User: The target is a nuclear transport factor 2 family protein from the Terrabacteria group: MSGRQQDRRMSEQHPGKPERTMIDTWIERYGRAWHDKDADGVAELFTEDATYAAHPVKEPHRGRAAIRAYWRQATATQSDLRLHFGRPVVDGDRVAVEWWATMDDPDWGPSRDDAAATMPGCLLLRFTDEGLCAGLREYWNVEFGRNVPAPVGWGE

My starting minibinder has 67 residues: PMTEEDVEFVRRLIRKYLFITGSDLEVFMELEDDGTLHVYFSDGTVLSSEDLTLAEFRQKILDYLNR

Co-folded model of the target and the binder:
Amino acid sequence: MSGRQQDRRMSEQHPGKPERTMIDTWIERYGRAWHDKDADGVAELFTEDATYAAHPVKEPHRGRAAIRAYWRQATATQSDLRLHFGRPVVDGDRVAVEWWATMDDPDWGPSRDDAAATMPGCLLLRFTDEGLCAGLREYWNVEFGRNVPAPVGWGE
Amino acid sequence: PMTEEDVEFVRRLIRKYLFITGSDLEVFMELEDDGTLHVYFSDGTVLSSEDLTLAEFRQKILDYLNR
């Protein structure tokens, strides 16, 4: 063992604990890929065998190809996305972060002539030491309209 | 009263939600002659448009789906 590794050895037998900057970069990339409807970019944020649970009790999407396909279909009708993330809560390789999305989406809007929707949600993420997500579970709601006020203190 | 176009618009909302959540819930829709739309879910739930506008009925369905 080299001397430079003795102080760091306890982390080599477990997935690394990503740095806060690495987490913030991942979240920024996730949001940018969402804005751009870049399903390939989303898939690259995950490990090859990652799980993506878009609903907490149903089978997750498994692997990059399934995540890519889900994202391509899920975002197909969205436009004019506005997306805000809350302050991440971090414990080791586990991260929780709220998101608040507003968009036009005729599948979600209240009528043919009003496609506006608001989607608040939360991501629960598990990271590798290389900064890829190995597991994602999300909880979300959808409301009609863009004028749904966020609760006081949201995202803090 | 609901039209056949309204039925399809309601179906799109339900189909999208069931897709995103990965739900295997089955849905059957019936439009009565008086324009009342009934939505039957395989869990036994029935939602009916009654005197609601399309927007109000889509909200009723969304509230059910969000529960």
């Amino acid at each position: 063992m080299s001397g430079r590794q003795q102080d760091r050895r306890m982390s080599e037998q477990h997935p690394g604990k990503p740095e806060r900057t690495m987490i913030d970069t991942w979240i920024e990339r996730y949001g940018r890929a969402w804005h751009d409807k870049d399903a390939d970019g989303v898939a690259e944020l995950f490990t090859e065998d990652a799980t993506y649970a878009a609903h907490p009790v149903k089978e997750p999407h498994r692997g990059r190809a399934a995540i890519r396909a889900y994202w391509r279909q899920a975002t197909a009708t969205q436009s004019d996305l506005r997306l805000h993330f809350g302050r991440p809560v971090v414990d080791g390789d586990r991260v929780a972060v709220e998101w608040w999305a507003t968009m036009d989406d005729p599948d979600w809007g209240p009528s043919r002539d009003d496609a506006a929707a608001t989607m608040p949600g939360c991501l629960l993420l598990r990271f590798t030491d290389e900064g890829l997500c190995a597991g994602l579970r999300e909880y979300w709601n959808v409301e009609f309209g863009r004028n749904v006020p966020a609760p006081v203190g949201w995202g803090e | 009263p609901m039209t056949e176009e309204d039925v399809e618009f309601v179906r799109r909302l339900i189909r999208k939600y069931l897709f995103i959540t990965g739900s295997d819930l089955e849905v059957f829709m019936e439009l009565e002659d008086d324009g009342t739309l009934h939505v039957y879910f395989s869990d036994g739930t029935v939602l009916s448009s009654e005197d609601l506008t399309l927007a109000e009925f889509r909200q009723k369905i969304l509230d059910y789906l969000n529960r």

Where does it sit?

Model: Its first helix lies against the target's Y70, Q73, A74, W108 and W140, near the acidic D105 and D107. Its second helix meets target loops around P110 and V142 to F144. All structures and binding effects here are computed predictions, not measurements.

User: Suppose someone swapped in Q59K. Would that be an upgrade for binding?

Model: No, the prediction is more of a wash. On the second helix, lysine keeps glutamine's contact with the target's F144 and adds a salt bridge to E143, to no clear benefit. The starting design remains the current lead.

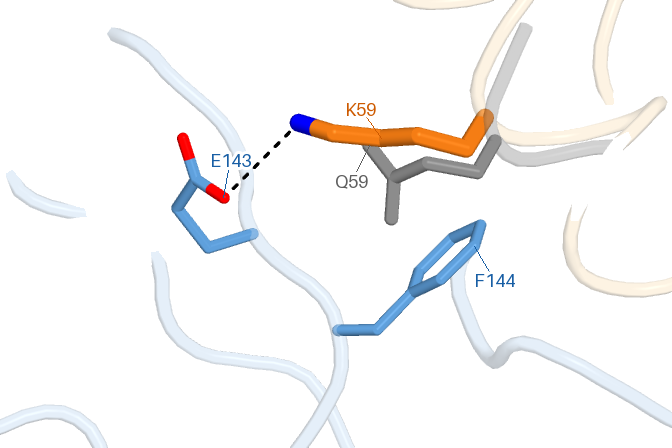
Q59K beside target E143 and F144, with the old side chain gray, the new one orange and target residues blue. Throughout, dashed lines are the polar contacts of just the one model drawn; some don't hold up in repeat predictions, and the text doesn't count them.

User: After N66Q, how well does this binder bind?

Model: Probably better than before. Asparagine, at the second helix's end, hydrogen-bonds to the backbone of the target's V142. Glutamine keeps that bond, adds one to N141 and rests against both residues, so its extra reach seems to help. This mutant becomes the current lead.

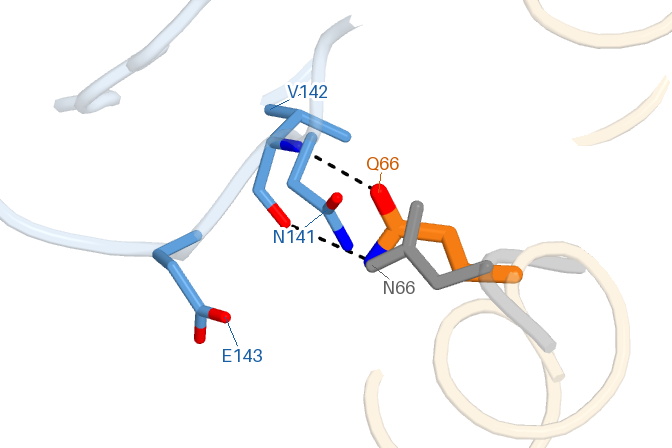
N66Q with target N141, V142 and E143.

User: Would ordering E5L give me a better binder than I have now?

Model: No, an equivalent binder is expected. Early in the first helix, E5 has a backbone hydrogen bond with the target's R112, whereas leucine only grazes it. That contact appears dispensable, and E5 stays.

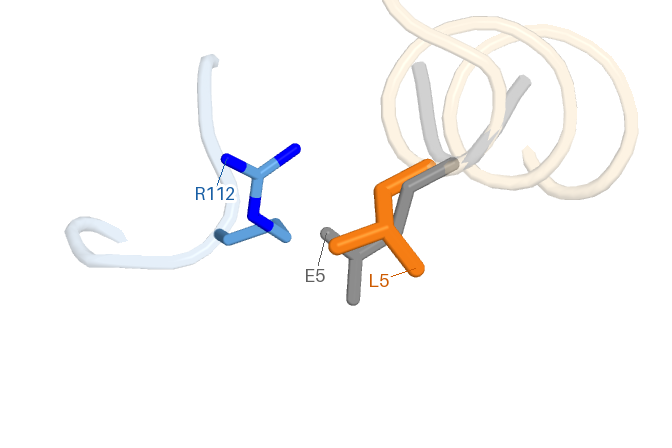
E5L near target R112.

User: Is the R58V mutant a gain or a loss for binding?

Model: A predicted loss. From the second helix, arginine hydrogen-bonds to the target backbone at P106, D107, G109 and P110. Valine touches P110 and F144 but gives up those bonds, and may be too short to compensate. R58 stays.

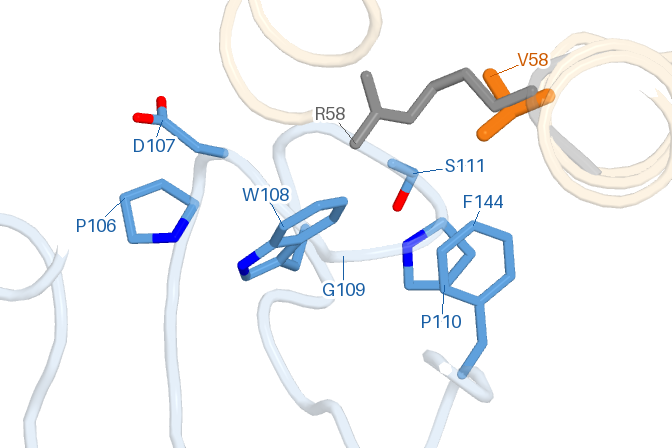
R58V beside the target's P106 to S111 loop and F144.

User: Does F19Y give better affinity than the current lead has?

Model: No, poorer predicted affinity. F19, on the first helix, nestles against the target's Y70, Q73 and A74. Tyrosine loses A74, and its hydroxyl may be unwelcome in a spot suited to nonpolar groups. F19 stays.

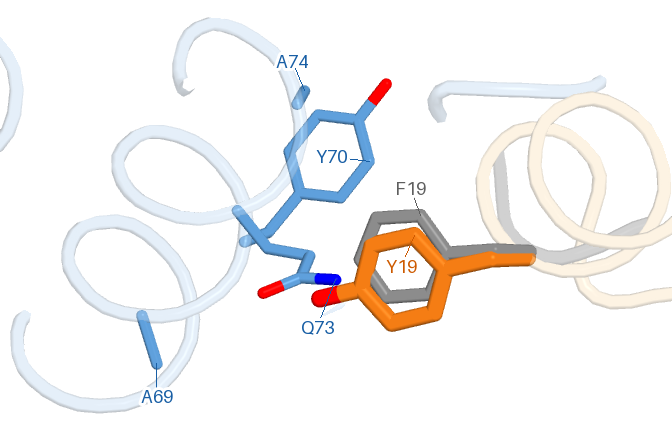
F19Y with target A69, Y70, Q73 and A74.

User: Suppose I swapped in R12A+Y17H+F19Y. Would that be an upgrade?

Model: No, a large predicted downgrade. In the current lead's first helix, R12 pairs with the target's D107, Y17 leans on W108 and W140, and F19 covers the Y70 patch. The mutant cannot be placed reliably, so its contacts are unknown. F19Y is unfavorable alone, but the extra damage can't be apportioned. None is kept.

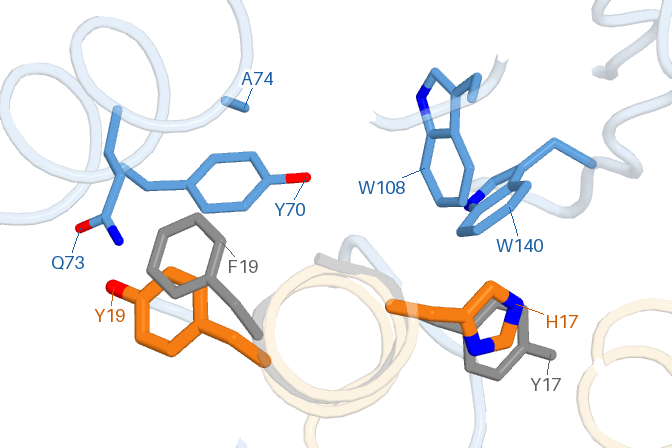
F19Y and Y17H laid onto the earlier design's pose, with target Y70, Q73, A74, W108 and W140.

User: After T21S, how well does it bind?

Model: Probably better than before. Both residues touch the target's H55 and W140 from the end of the first helix. Binder L13 gains target F144, and binder I20 trades W108 for A74. Shedding a methyl may let the helix settle differently, though the contacts give no clear explanation. This is now the current lead.

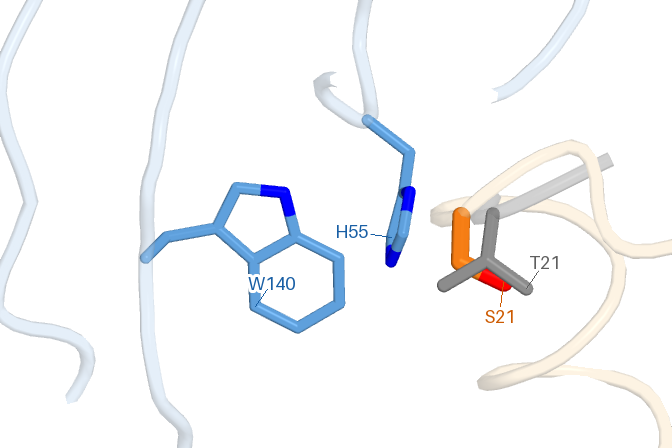
T21S against target H55 and W140.

User: Would ordering R12K get me a better binder?

Model: No, an equivalent one, as modelled. Lysine keeps the positive charge but scarcely reaches the target's D107, arginine's salt-bridge partner. That bridge seems not to be essential. R12 stays.

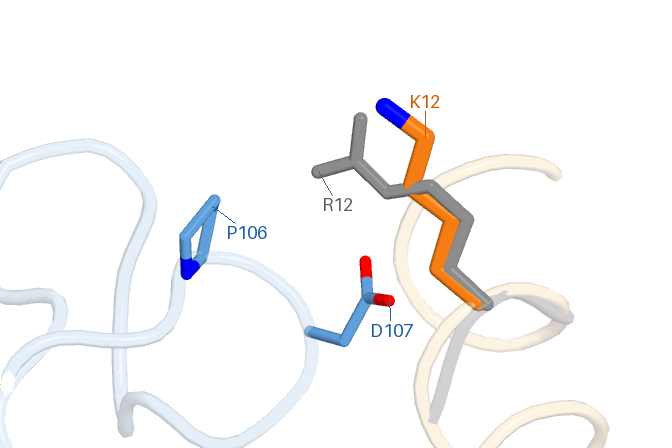
R12K near target P106 and D107.

User: In your view, is R58M a gain or a loss?

Model: Seemingly a gain, going by the prediction. Methionine gives up arginine's hydrogen bonds to the target backbone at D107 and G109, and lies along G109, P110 and F144. Valine also lacks those bonds yet fares worse, suggesting that a long, flexible nonpolar chain can make up for them where a short, branched one cannot. R58M joins the current lead.

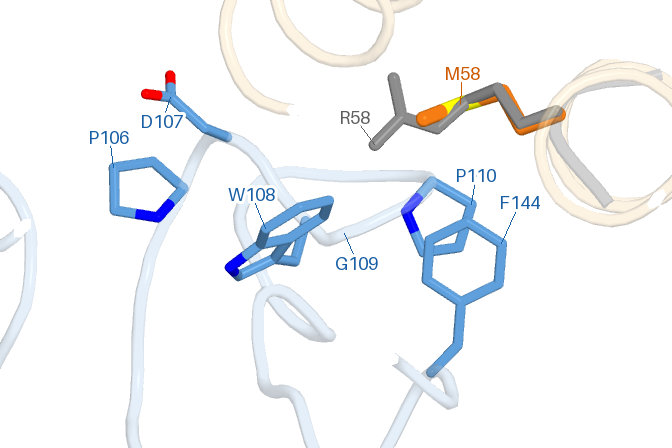
R58M beside the target's P106 to P110 loop and F144.

User: Does F19H improve affinity over the current lead?

Model: No, computed affinity is far poorer. Histidine retains the target's Q73 but loses Y70 and A74. As with tyrosine, a more polar ring seems to suit this patch badly. F19 stays.

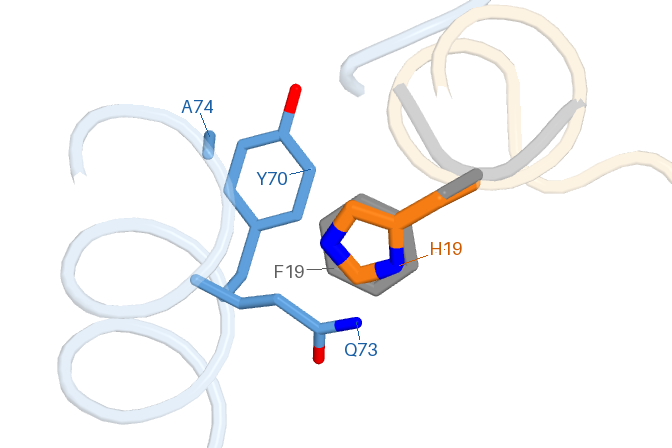
F19H with target Y70, Q73 and A74.

User: Suppose someone made F19H+S23Q+Q66I. An upgrade?

Model: No, a steep downgrade is predicted. H19 again reaches only the target's Q73. In a binder loop, Q23 settles against target K58, which serine merely brushes. I66 touches target N141 but forfeits glutamine's hydrogen bond to V142. F19H alone could account for the drop, leaving the others' effects unclear. All are discarded.

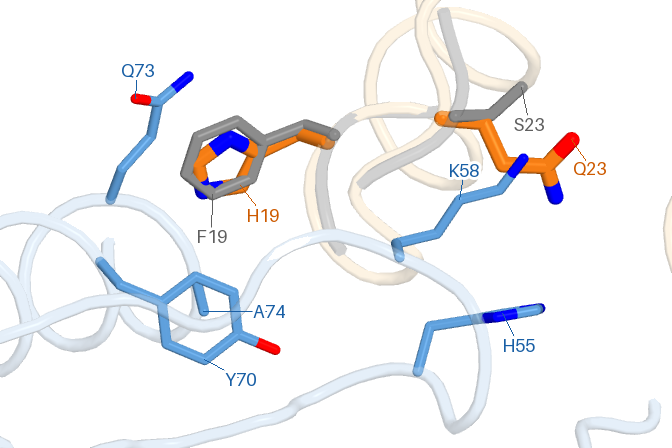
F19H and S23Q with target H55, K58, Y70, Q73 and A74.

User: After L54I+A55L+L62K, how well does it bind?

Model: Probably far less well than before. All three lie on the second helix. I54 slips off the target's P110, while L55 keeps alanine's contact there and adds D114. K62 holds F144 but leaves V142, hydrogen-bonding to the backbone of W108 and D114. A charge in leucine's nonpolar seat is a plausible cause, though not isolated. The current lead stands.

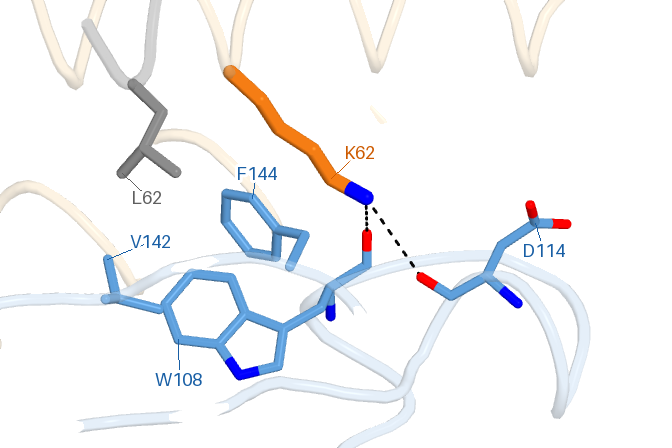
L62K with target W108, D114, V142 and F144.

User: Would ordering F9A+I20L+L54I give me a better binder?

Model: Yes, a better binder is expected. On the first helix, alanine touches the target's P110 instead of phenylalanine's S111 and R112. L20 keeps isoleucine's contacts with Y70, W108 and W140 and adds A74, perhaps fitting that aromatic pocket better. I54, like leucine, meets P110 here. No single substitution can take the credit, and all three enter the current lead.

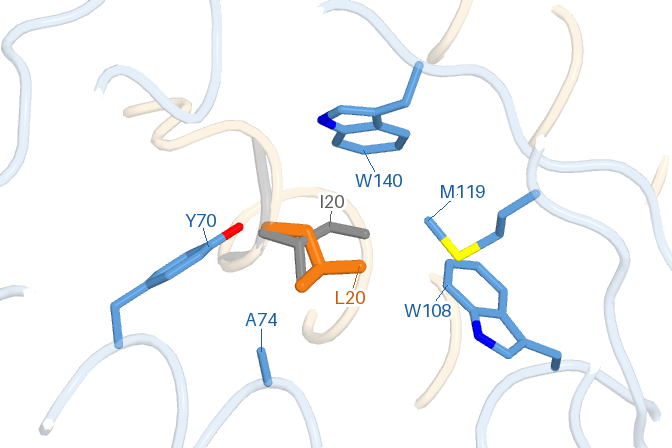
I20L among target Y70, A74, W108, M119 and W140.

User: Is F19K+L20F+L62F a gain or a loss?

Model: A heavy predicted loss, with no trustworthy bound arrangement. It puts a charge where F19 meets the target's Y70, and bulky rings where L20 meets W108 and W140 and where L62 meets V142 and F144. Any of these might disrupt the fit. None is kept.

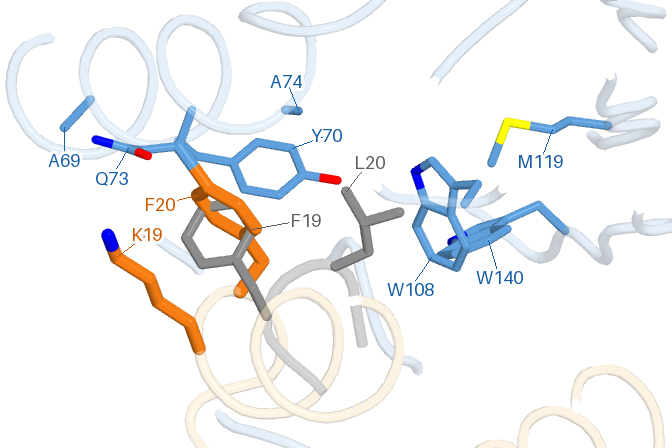
L20F and F19K with target Y70, Q73, A74, W108 and W140.

User: Does F19L have better affinity than the current lead?

Model: No, about equal predicted affinity. Leucine retains only the target's Q73, just as histidine does, so the contacts don't explain their different outcomes. Nonpolar character seems to matter more here than a ring. F19 stays.

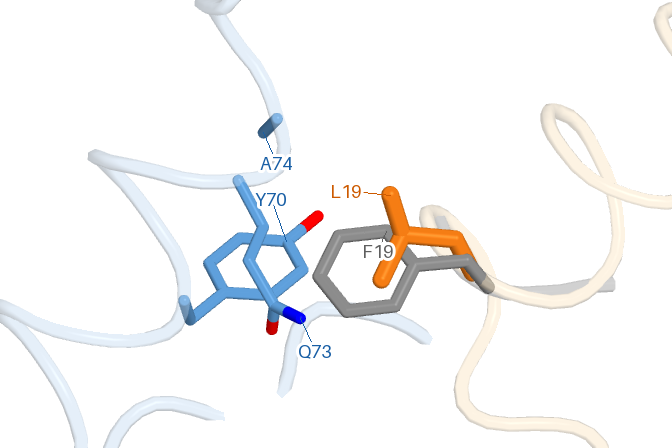
F19L with target Y70, Q73 and A74.

User: Suppose I swapped in L20F alone. Would that be an upgrade?

Model: No, a predicted downgrade. Phenylalanine reaches the target's M119 as well as leucine's partners, but the backbone hydrogen bond with Y70 disappears, and binder S21 loses target W140. The ring may be too bulky for the helix to seat well. L20 stays.

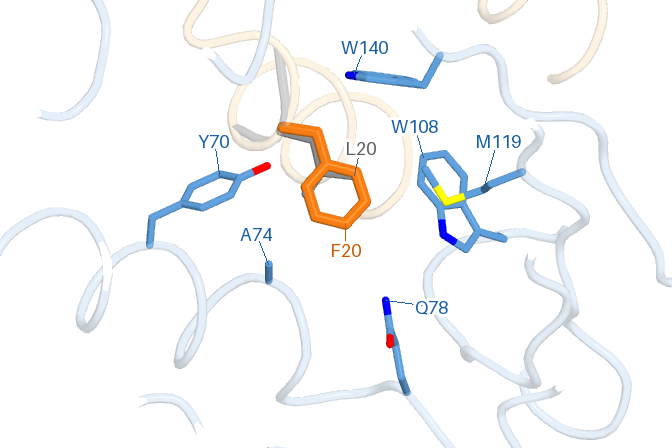
L20F among target Y70, A74, W108, M119 and W140.

User: After E4K+M29Q+Q59R, how well does it bind?

Model: Probably about as well as before. Position 4, on the first helix, and position 29, on a strand, make no lasting target contact either way. R59 trades the target's F144 for a salt bridge with E143, which, as with lysine, brings no evident gain. The current lead is unchanged.

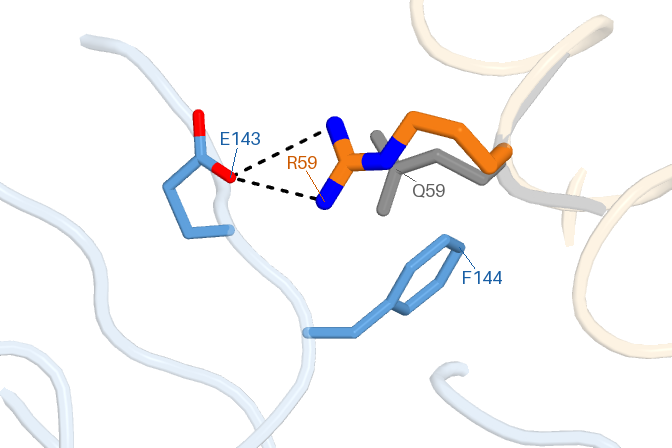
Q59R beside target E143 and F144.

User: Which design comes out best overall?

Model: The one carrying F9A+I20L+T21S+L54I+R58M+N66Q. It is predicted to bind far better than the starting design, with a confidently modelled interface.

Its sequence is: PMTEEDVEAVRRLIRKYLFLSGSDLEVFMELEDDGTLHVYFSDGTVLSSEDLTIAEFMQKILDYLQR

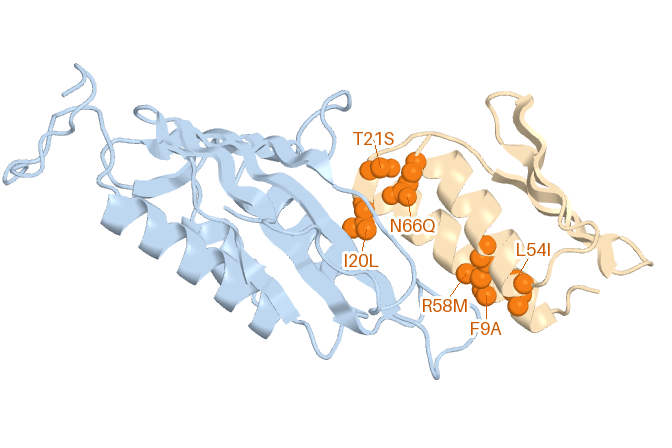
The final complex, with the target pale blue, the binder pale orange and side chains that differ from the start as orange spheres.

User: What does this target want from a binder?

Model: The predictions favor a mostly nonpolar interface with well-sized side chains. On the first helix, that means phenylalanine or leucine at 19 by the target's Q73, an aliphatic residue such as leucine at 20 against W108 and W140, and a small serine at 21 by H55. Binder L13 and Y17 also cover the target's aromatics, and K16 pairs with its D105 and D107, though none of these is varied alone.

On the second helix, they favor methionine at 58 along the target's G109, P110 and F144, and glutamine at 66 to hydrogen-bond with N141 and V142. Leucine at 62 covers V142 and F144 in every lead.

Salt bridges from 59 to the target's E143 add no clear predicted benefit. Avoid polar rings at 19, phenylalanine at 20, valine at 58 and, more tentatively, a charge at 19 or 62.